The target is a glycosyltransferase from Bacillota, or possibly one domain of it.

Target sequence: MKKAPLISIVLPIYNIENYLRVCMDSILNQTYSNLEIIMVDDGSTDKCSMICDEYMKMDKRIIVYHKKNGGLSDARNYGISRARGEYIACIDPDDYVDRDYIEYLFSLIEKYGTKMSLCQSIVHYDSGKTLNRGLEQNDECMGSEECLKKCCIMM

Starting minibinder: MFPLIFKKDLEDFDFFLKFKIDGYYMIFFISKDPAEVFYFDENGKFIKEKEFKFSSKEAREKFKKALKRIEKEVEKEKR

Modelled complex:
């Protein structure tokens, strides 16, 4: 009865030509189909620009933006500000995700009524190292002074 | 950055890369009012969320610039 909401996947892309295709193929193979896929090429100097345009031609859900290099957060925010989905999924384009990644993450949001969820992912390197990242949700709120203080210390 | 899904607000977002500070990774949403920060451990497990307000638009812009500088330094060392 309930419709699956549109989820916008935002990919900040910069000089990762050796990983981008693996990432994109994993995204196109998702069991959750109601996706907008936003590839933000942050001024890449390698083949990433060409690869982005190739994928846009293969799947109508893909939107490509090419911009001058501004850094990872600038590219990510560029894509988020243009996203039409009710939810935003942020995926690192030098990684890949399991076939049910989006479906699982969204199921956690629905199950726990939270505004954010993280997914455990496995990253394979040429060295054969595998990384798992834990996922738990929490909607607790805390005062802002501790965060500002820590950031000032870092700066 | 850890993969995540979140509900989009109608307001502008600044979404910044995690920083490892005192054993935490942090994701900032500083265009919100109040601004929010999410803390994660090194394995990506959620620890806590905090809110804070900037005293002015100028303070917010200075904070954004500082985060972007830190992000670039981290990217150079890691990538």
């Amino acid at each position: 009865m309930k419709k699956a909401p549109l989820i916008s996947i935002v990919l900040p892309i910069y000089n990762i030509e050796n990983y981008l295709r693996v990432c994109m193929d994993s995204i196109l193979n998702q069991t959750y189909s109601n996706l907008e896929i936003i590839m933000v090429d942050d001024g890449s100097t390698d083949k990433c620009s060409m690869i982005c345009d190739e994928y846009m031609k293969m799947d109508k859900r893909i939107i490509v933006y090419h911009k001058k290099n501004g850094g990872l957060s600038d590219a990510r925010n560029y894509g988020i500000s243009r996203a039409r989905g009710e939810y935003i999924a942020c995926i690192d384009p030098d990684d890949y995700v399991d076939r049910d990644y989006i479906e699982y993450l969204f199921s956690l949001i629905e199950k726990y009524g939270t505004k954010m969820s993280l997914c455990q992912s496995i990253v394979h390197y040429d060295s054969g190292k595998t990384l798992n990242r834990g996922l738990e949700q929490n909607d607790e709120c805390m005062g802002s002074e501790e965060c500002l203080k820590k950031c000032c210390i870092m700066m | 950055m850890f993969p995540l899904i979140f509900k989009k607000d109608l307001e502008d977002f600044d979404f910044f890369l995690k920083f490892k500070i005192d054993g935490y990774y942090m994701i900032f949403f500083i265009s919100k009012d109040p601004a929010e920060v999410f803390y994660f451990d090194e394995n990506g497990k959620f620890i806590k969320e905090k809110e804070f307000k900037f005293s002015s638009k100028e303070a917010r812009e200075k904070f954004k610039k500082a985060l972007k500088r830190i992000e670039k330094e981290v990217e150079k060392e890691k990538r």

All structures and binding effects here are computed estimates that only experiments could confirm.

Which way does affinity shift when the binder takes Met1 to Trp and Lys48 to Tyr? Neither way; predicted affinity is about the same. Met1's backbone hydrogen bond to target Asp92 gives way to glancing contacts as the binder shifts, and position 48 makes no lasting target contact as either lysine or tyrosine. The starting design remains the parent sequence, on which new substitutions are made.

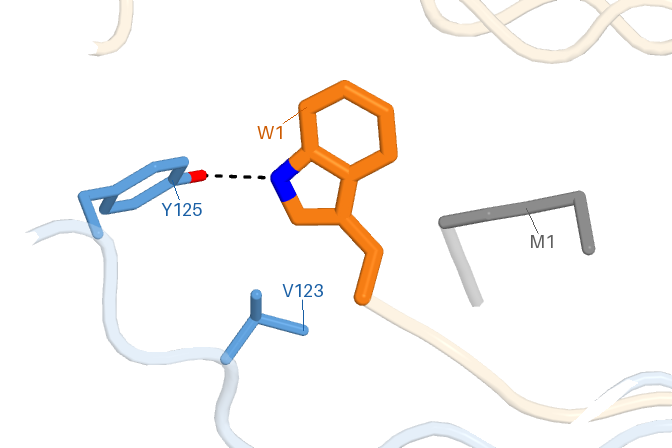
Met1 to Trp near target Val123 and Tyr125, with the old binder overlaid on the new pose (old side chain gray, new orange, target blue). The close-ups each come from a single predicted structure, whose polar contacts are dashed; the description keeps to bonds found in a majority of the models.

Should we worry about Pro3 to Leu with Lys18 to Gln? No, predicted binding improves, and both enter the parent sequence. In the binder's first strand, Pro3 touches target Tyr101. Leucine keeps that contact and the backbone bond to target Cys119, and also reaches target Ile91 and Val97 as the binder resettles. Gln18 only grazes target Arg76, so filling the hydrophobic patch is a plausible but unproven explanation.

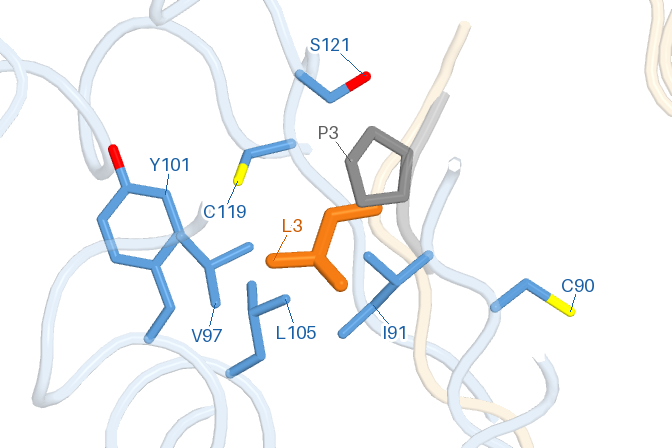
Pro3 to Leu among target Ile91, Val97, Tyr101 and Cys119.

Does a design with Phe6 to Tyr and Lys68 to Gln bind more tightly than the parent sequence? No, binding is predicted to weaken, and no reliable bound structure emerges. The new hydroxyl may suit target Ile88 and Met116 poorly, while neutral glutamine cannot keep the binder helix's salt bridge to target Asp74.

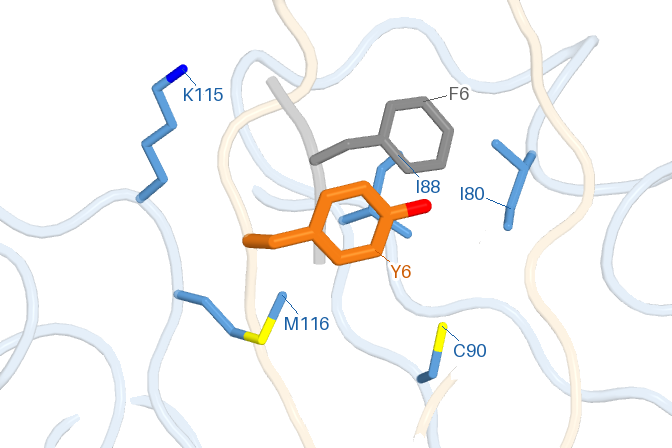
Phe6 to Tyr beside target Ile88 and Met116.

Is affinity gained or lost with Phe2 to Trp and Lys7 to His? Predicted affinity is lost, and the binder's placement becomes uncertain. Tryptophan may be too bulky where Phe2 meets target Leu118 and Gln120, and mostly neutral histidine would poorly replace Lys7's salt bridge to target Glu86.

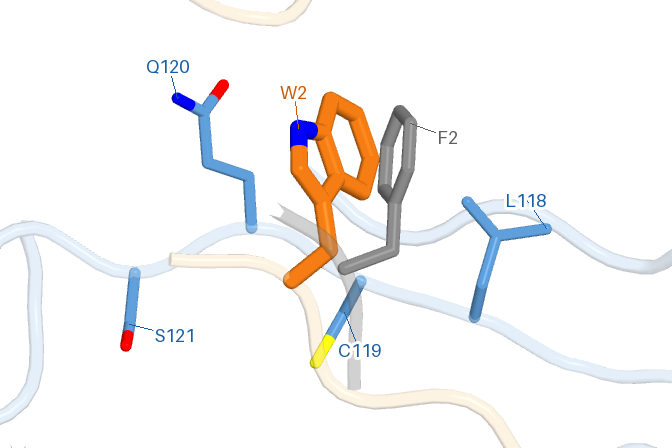
Phe2 to Trp beside target Leu118 and Gln120.

Do Lys7 to Val and Glu75 to Phe compromise recognition of the target? Yes, modelled binding worsens, with no dependable structure to inspect. Valine cannot pair with the charge of target Glu86, and phenylalanine cannot reproduce the hydrogen bond from helical Glu75 to the backbone of target Leu72. Either loss could matter.

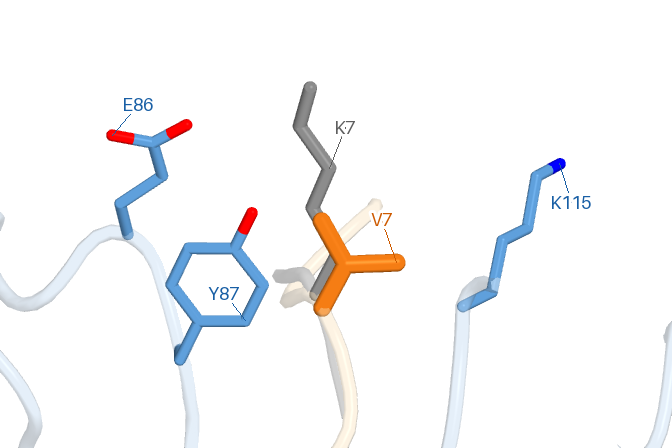
Lys7 to Val beside target Glu86, Tyr87 and Lys115.

Does binding get better or worse with Met1 to Ser and Tyr39 to Ile? It is predicted to get far better, and both are carried forward. Like methionine, the terminal serine bonds through its backbone to target Ser121, but its small polar side chain adds a hydrogen bond to target Asp95. Position 39, in the fourth strand, stays off the target, so any contribution from it is presumably indirect.

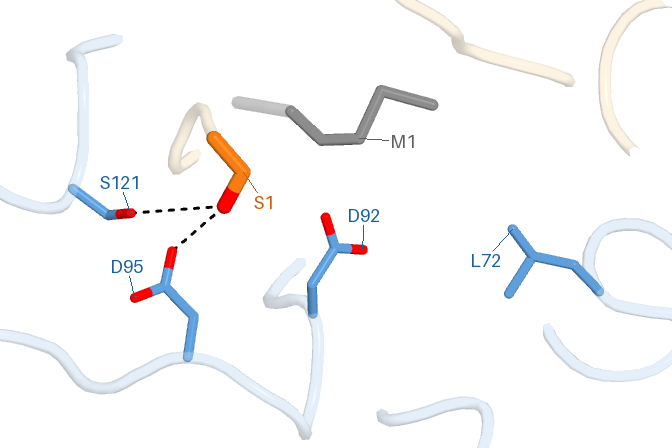
Met1 to Ser near target Asp92, Asp95 and Ser121.

In which direction do Phe15 to Asn and Asn43 to Asp move affinity? Sharply downward, by prediction. The second-strand ring of Phe15 lies against target helix residues Ser73 and Asn77, and the smaller asparagine loses both contacts. Loop residue 43 also leaves target Lys150 and merely brushes target Gln120.

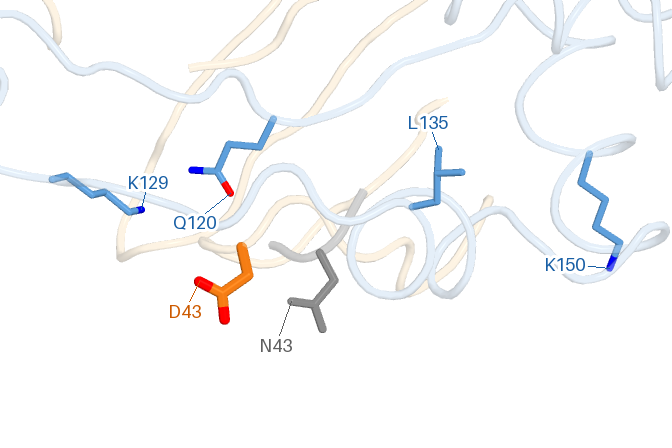
Asn43 to Asp near target Gln120 and Lys150.

Is there cause for concern in Lys7 to Ala with Leu17 to Tyr? Yes, binding is predicted to worsen. Alanine still touches target Tyr87 and Lys115 but gives up the salt bridge to target Glu86, while position 17 meets target Ser73 either way. All three designs so far that replace Lys7 fare worse, suggesting that its charge matters, although none changes it alone.

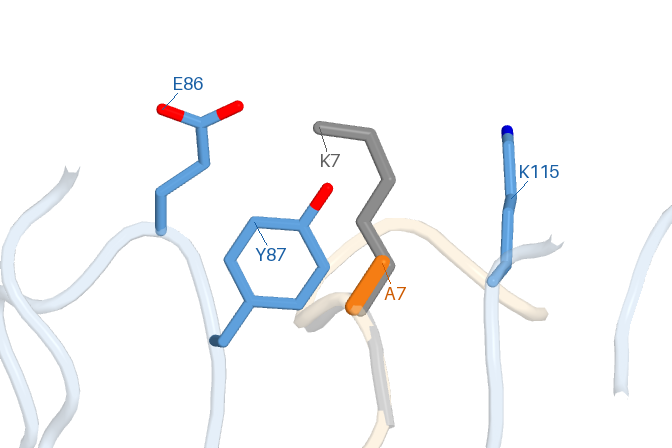
Lys7 to Ala beside target Glu86, Tyr87 and Lys115.

Do Ser1 to Met, Lys8 to Ser, Phe15 to Leu and Asn43 to Asp tighten binding? No, computed binding is much weaker. Methionine drops the hydrogen bond to target Asp95, and the short Ser8 loses lysine's bond to the backbone of target Ala83. Leu15 scarcely reaches target Asn77, and Asp43 again leaves target Lys150, so the cost may be shared.

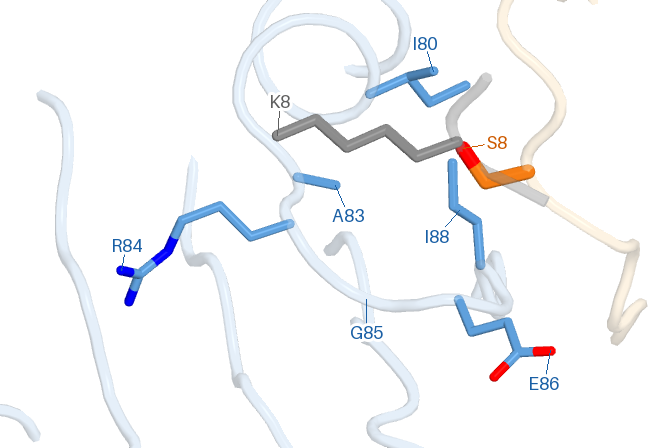
Lys8 to Ser near target Ala83, Glu86 and Ile88.

Does the binder lose or gain affinity with Gln18 to Ile, Phe29 to Trp, Phe38 to Val and Glu71 to Gln? It is expected to lose a great deal, and it cannot be placed reliably. In the parent sequence, Gln18 touches target Arg76, and Glu71 forms a salt bridge with it that glutamine cannot. Resizing Phe29 and Phe38 may also disturb their fit against target Met116 and Met154.

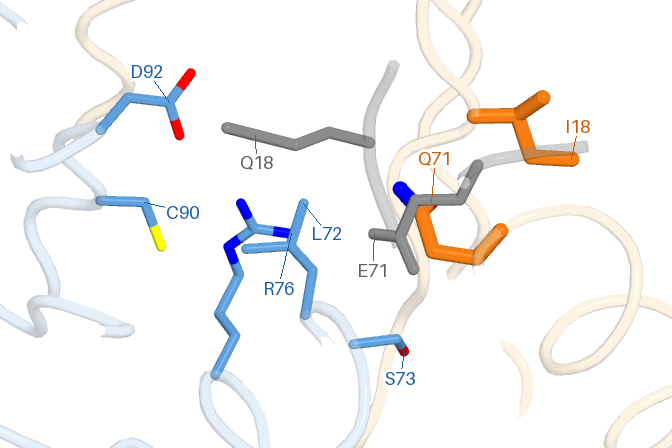
Glu71 to Gln and Gln18 to Ile near target Leu72, Ser73 and Arg76.

Is recognition compromised by Phe13 to Val, Phe16 to Leu, Gly44 to Ile and Arg79 to Phe? Yes, severely, in the prediction. Val13 loses target Ile80, Leu16 loses target Cys90, and Phe79 forfeits a salt bridge to target Asp94. Ile44 gains contact with target Leu118 and Gln120, apparently too little to compensate.

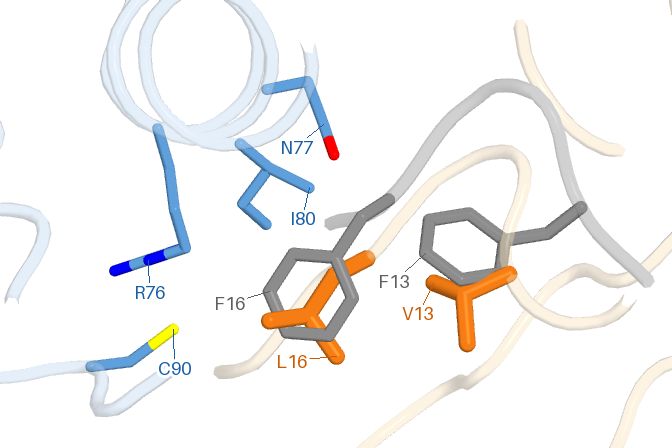
Phe16 to Leu and Phe13 to Val near target Arg76, Ile80 and Cys90.

Is binding worse or better with Ser1 to Met and Gln18 to Lys? It is predicted to be far worse. Lys18 trades contact with target Arg76 for a salt bridge to target Asp92, while Met1 loses the bond to target Asp95. This fits a preference for serine over methionine, and shows that a new salt bridge guarantees nothing.

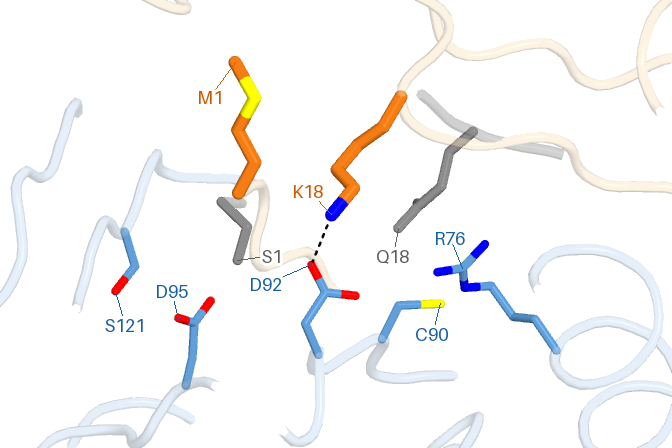
Ser1 to Met and Gln18 to Lys near target Arg76, Asp92 and Asp95.

Where does affinity go with Leu10 to Ile, Met26 to Arg, Glu36 to His and Ile47 to Leu? Upward, according to the prediction, and all four join the parent sequence. In its loop, Ile10 keeps leucine's contact with target Lys115 but not target Met116. The other three lie in strands with no lasting target contact, so the interface does not explain the gain.

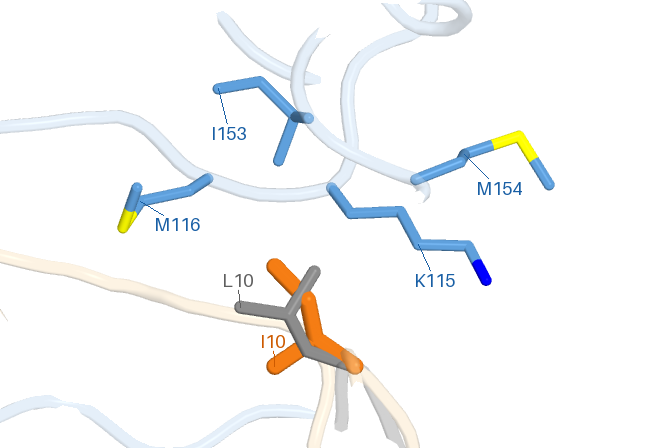
Leu10 to Ile beside target Lys115 and Met116.

Need we worry about His36 to Asn with Phe46 to Leu? Yes, binding is predicted to worsen greatly. Neither original residue steadily touches the target, and Leu46 only skims target Met142 and Gly143. Binder Phe16 loses target Ile80, but the contacts hardly account for so large a drop.

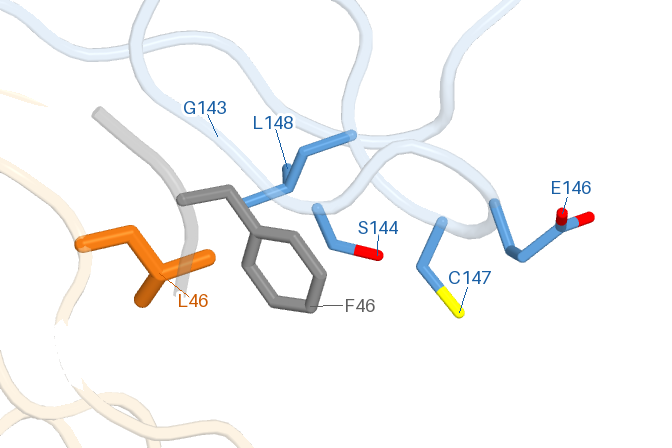
Phe46 to Leu near target Gly143, Ser144 and Cys147.

Is binding tighter with Phe2 to Leu, Leu4 to Val, Ile27 to Val and Glu71 to Phe? No, modelled binding is far weaker. Leu2 gains target Leu118, but the shorter Val4 loses it, and Val27 gives up faint contacts. Phe71 still rests against the target helix, without glutamate's hydrogen bonds to target Ser73 or salt bridge to target Arg76. Both thinner packing and lost polar bonds may contribute.

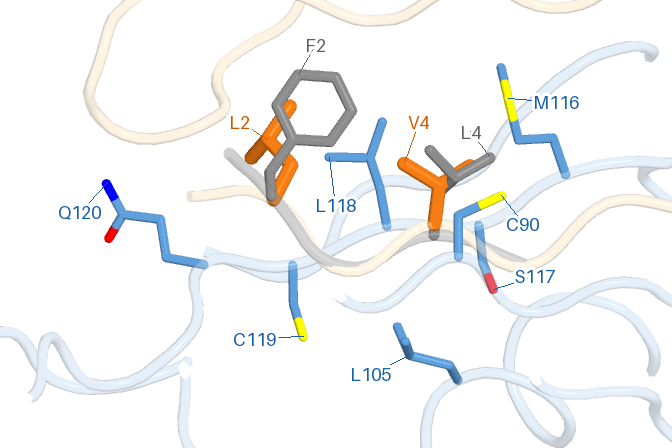
Leu4 to Val and Phe2 to Leu near target Met116, Leu118 and Gln120.

Do Ser1 to Asp, Leu3 to Phe, Leu4 to Lys and Tyr25 to Phe bring a gain or a loss in affinity? A predicted loss. The binder shifts, with Asp1 close to the like charge of target Asp92. Phe3 retains much of the hydrophobic patch, but charged Lys4 loses target Met116, and Phe25 no longer meets target Gln120.

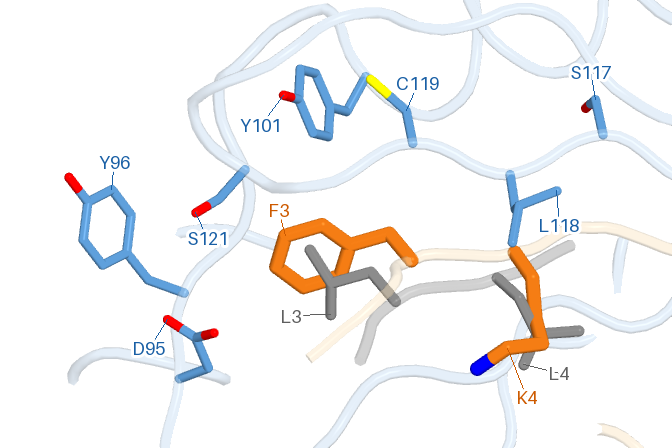
Leu3 to Phe and Leu4 to Lys near target Tyr101 and Leu118, with the old binder overlaid on the new pose.

Does recognition suffer with Leu3 to Tyr, Phe15 to Leu, Phe46 to Val and Lys68 to Gly? Yes, computed binding falls steeply. Tyr3 adds a hydrogen bond to target Asp95 as the binder moves, but Leu15 loses most of phenylalanine's contact with the target helix. Gly68 removes the salt bridge to target Asp74 and may also loosen the binder's own helix.

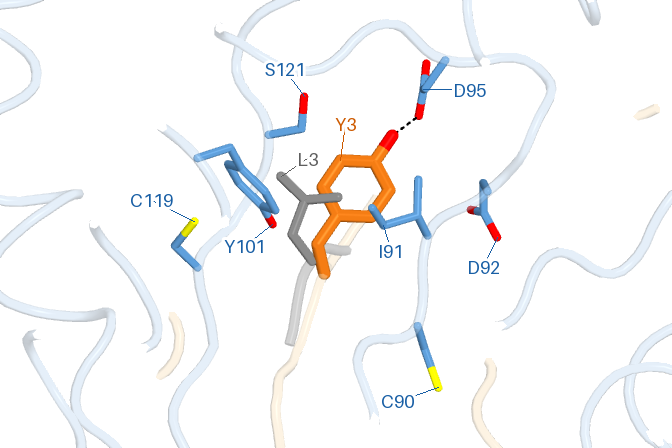
Leu3 to Tyr among target Ile91, Asp95 and Tyr101.

With Ile10 to Tyr and Glu49 to Gln, does binding to the target improve or decline? It is predicted to decline sharply. Tyrosine loses isoleucine's contact with target Lys115, and binder Phe16 loses target Ile80, while position 49 stays off the interface. The larger ring may fit this loop poorly.

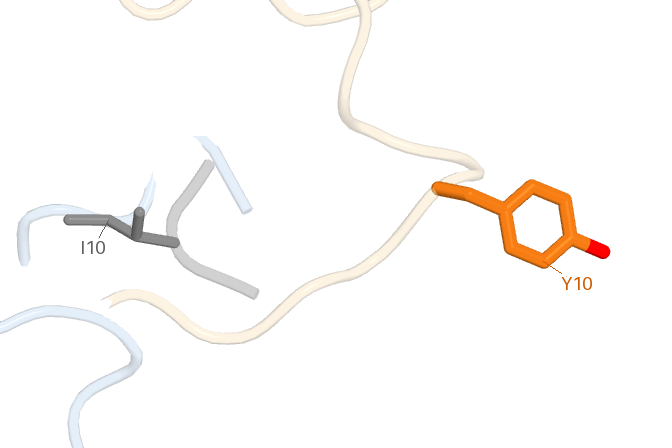
Ile10 to Tyr, with the old binder overlaid on the new pose and no target residue close enough to draw.

The best design carries Met1 to Ser, Pro3 to Leu, Leu10 to Ile, Lys18 to Gln, Met26 to Arg, Glu36 to His, Tyr39 to Ile and Ile47 to Leu. It is predicted to bind far better than the start, through a confidently modelled interface.

Final sequence: SFLLIFKKDIEDFDFFLQFKIDGYYRIFFISKDPAHVFIFDENGKFLKEKEFKFSSKEAREKFKKALKRIEKEVEKEKR

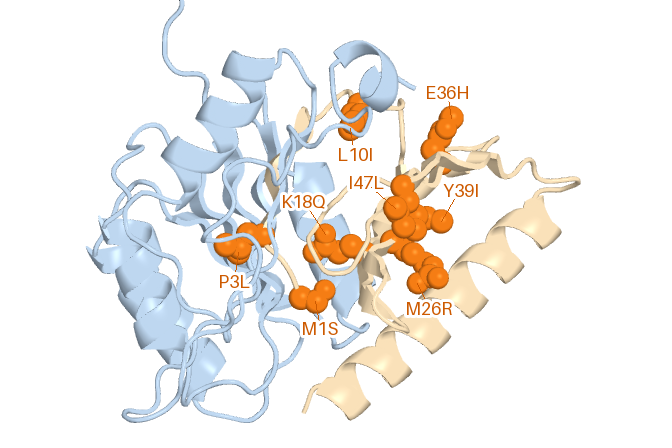
The final complex, with the target pale blue, the binder pale orange and side chains that differ from the start as orange spheres.

The predictions favor a binder whose first strand, residues 3 to 7, bonds backbone to backbone with the target. It needs hydrophobic side chains at Leu3, Leu4, Ile5 and Phe6, then a positive Lys7 facing target Glu86. Aromatic Phe13, Phe15 and Phe16 cover the target helix from Ser73 to Ile80, while the binder's charged Lys68 and Glu71 pair with target Asp74 and Arg76. Designs also fare better with aliphatic residues at binder position 10 and serine at position 1, although Ser1 touches the target only lightly in the final complex.

The predictions discourage shrinking those aromatics, neutralizing those charges, putting charge at position 4 or placing an acid beside target Asp92. Because the substitutions come in groups, each preference is an inference, and positions away from the interface cannot be assumed free to change.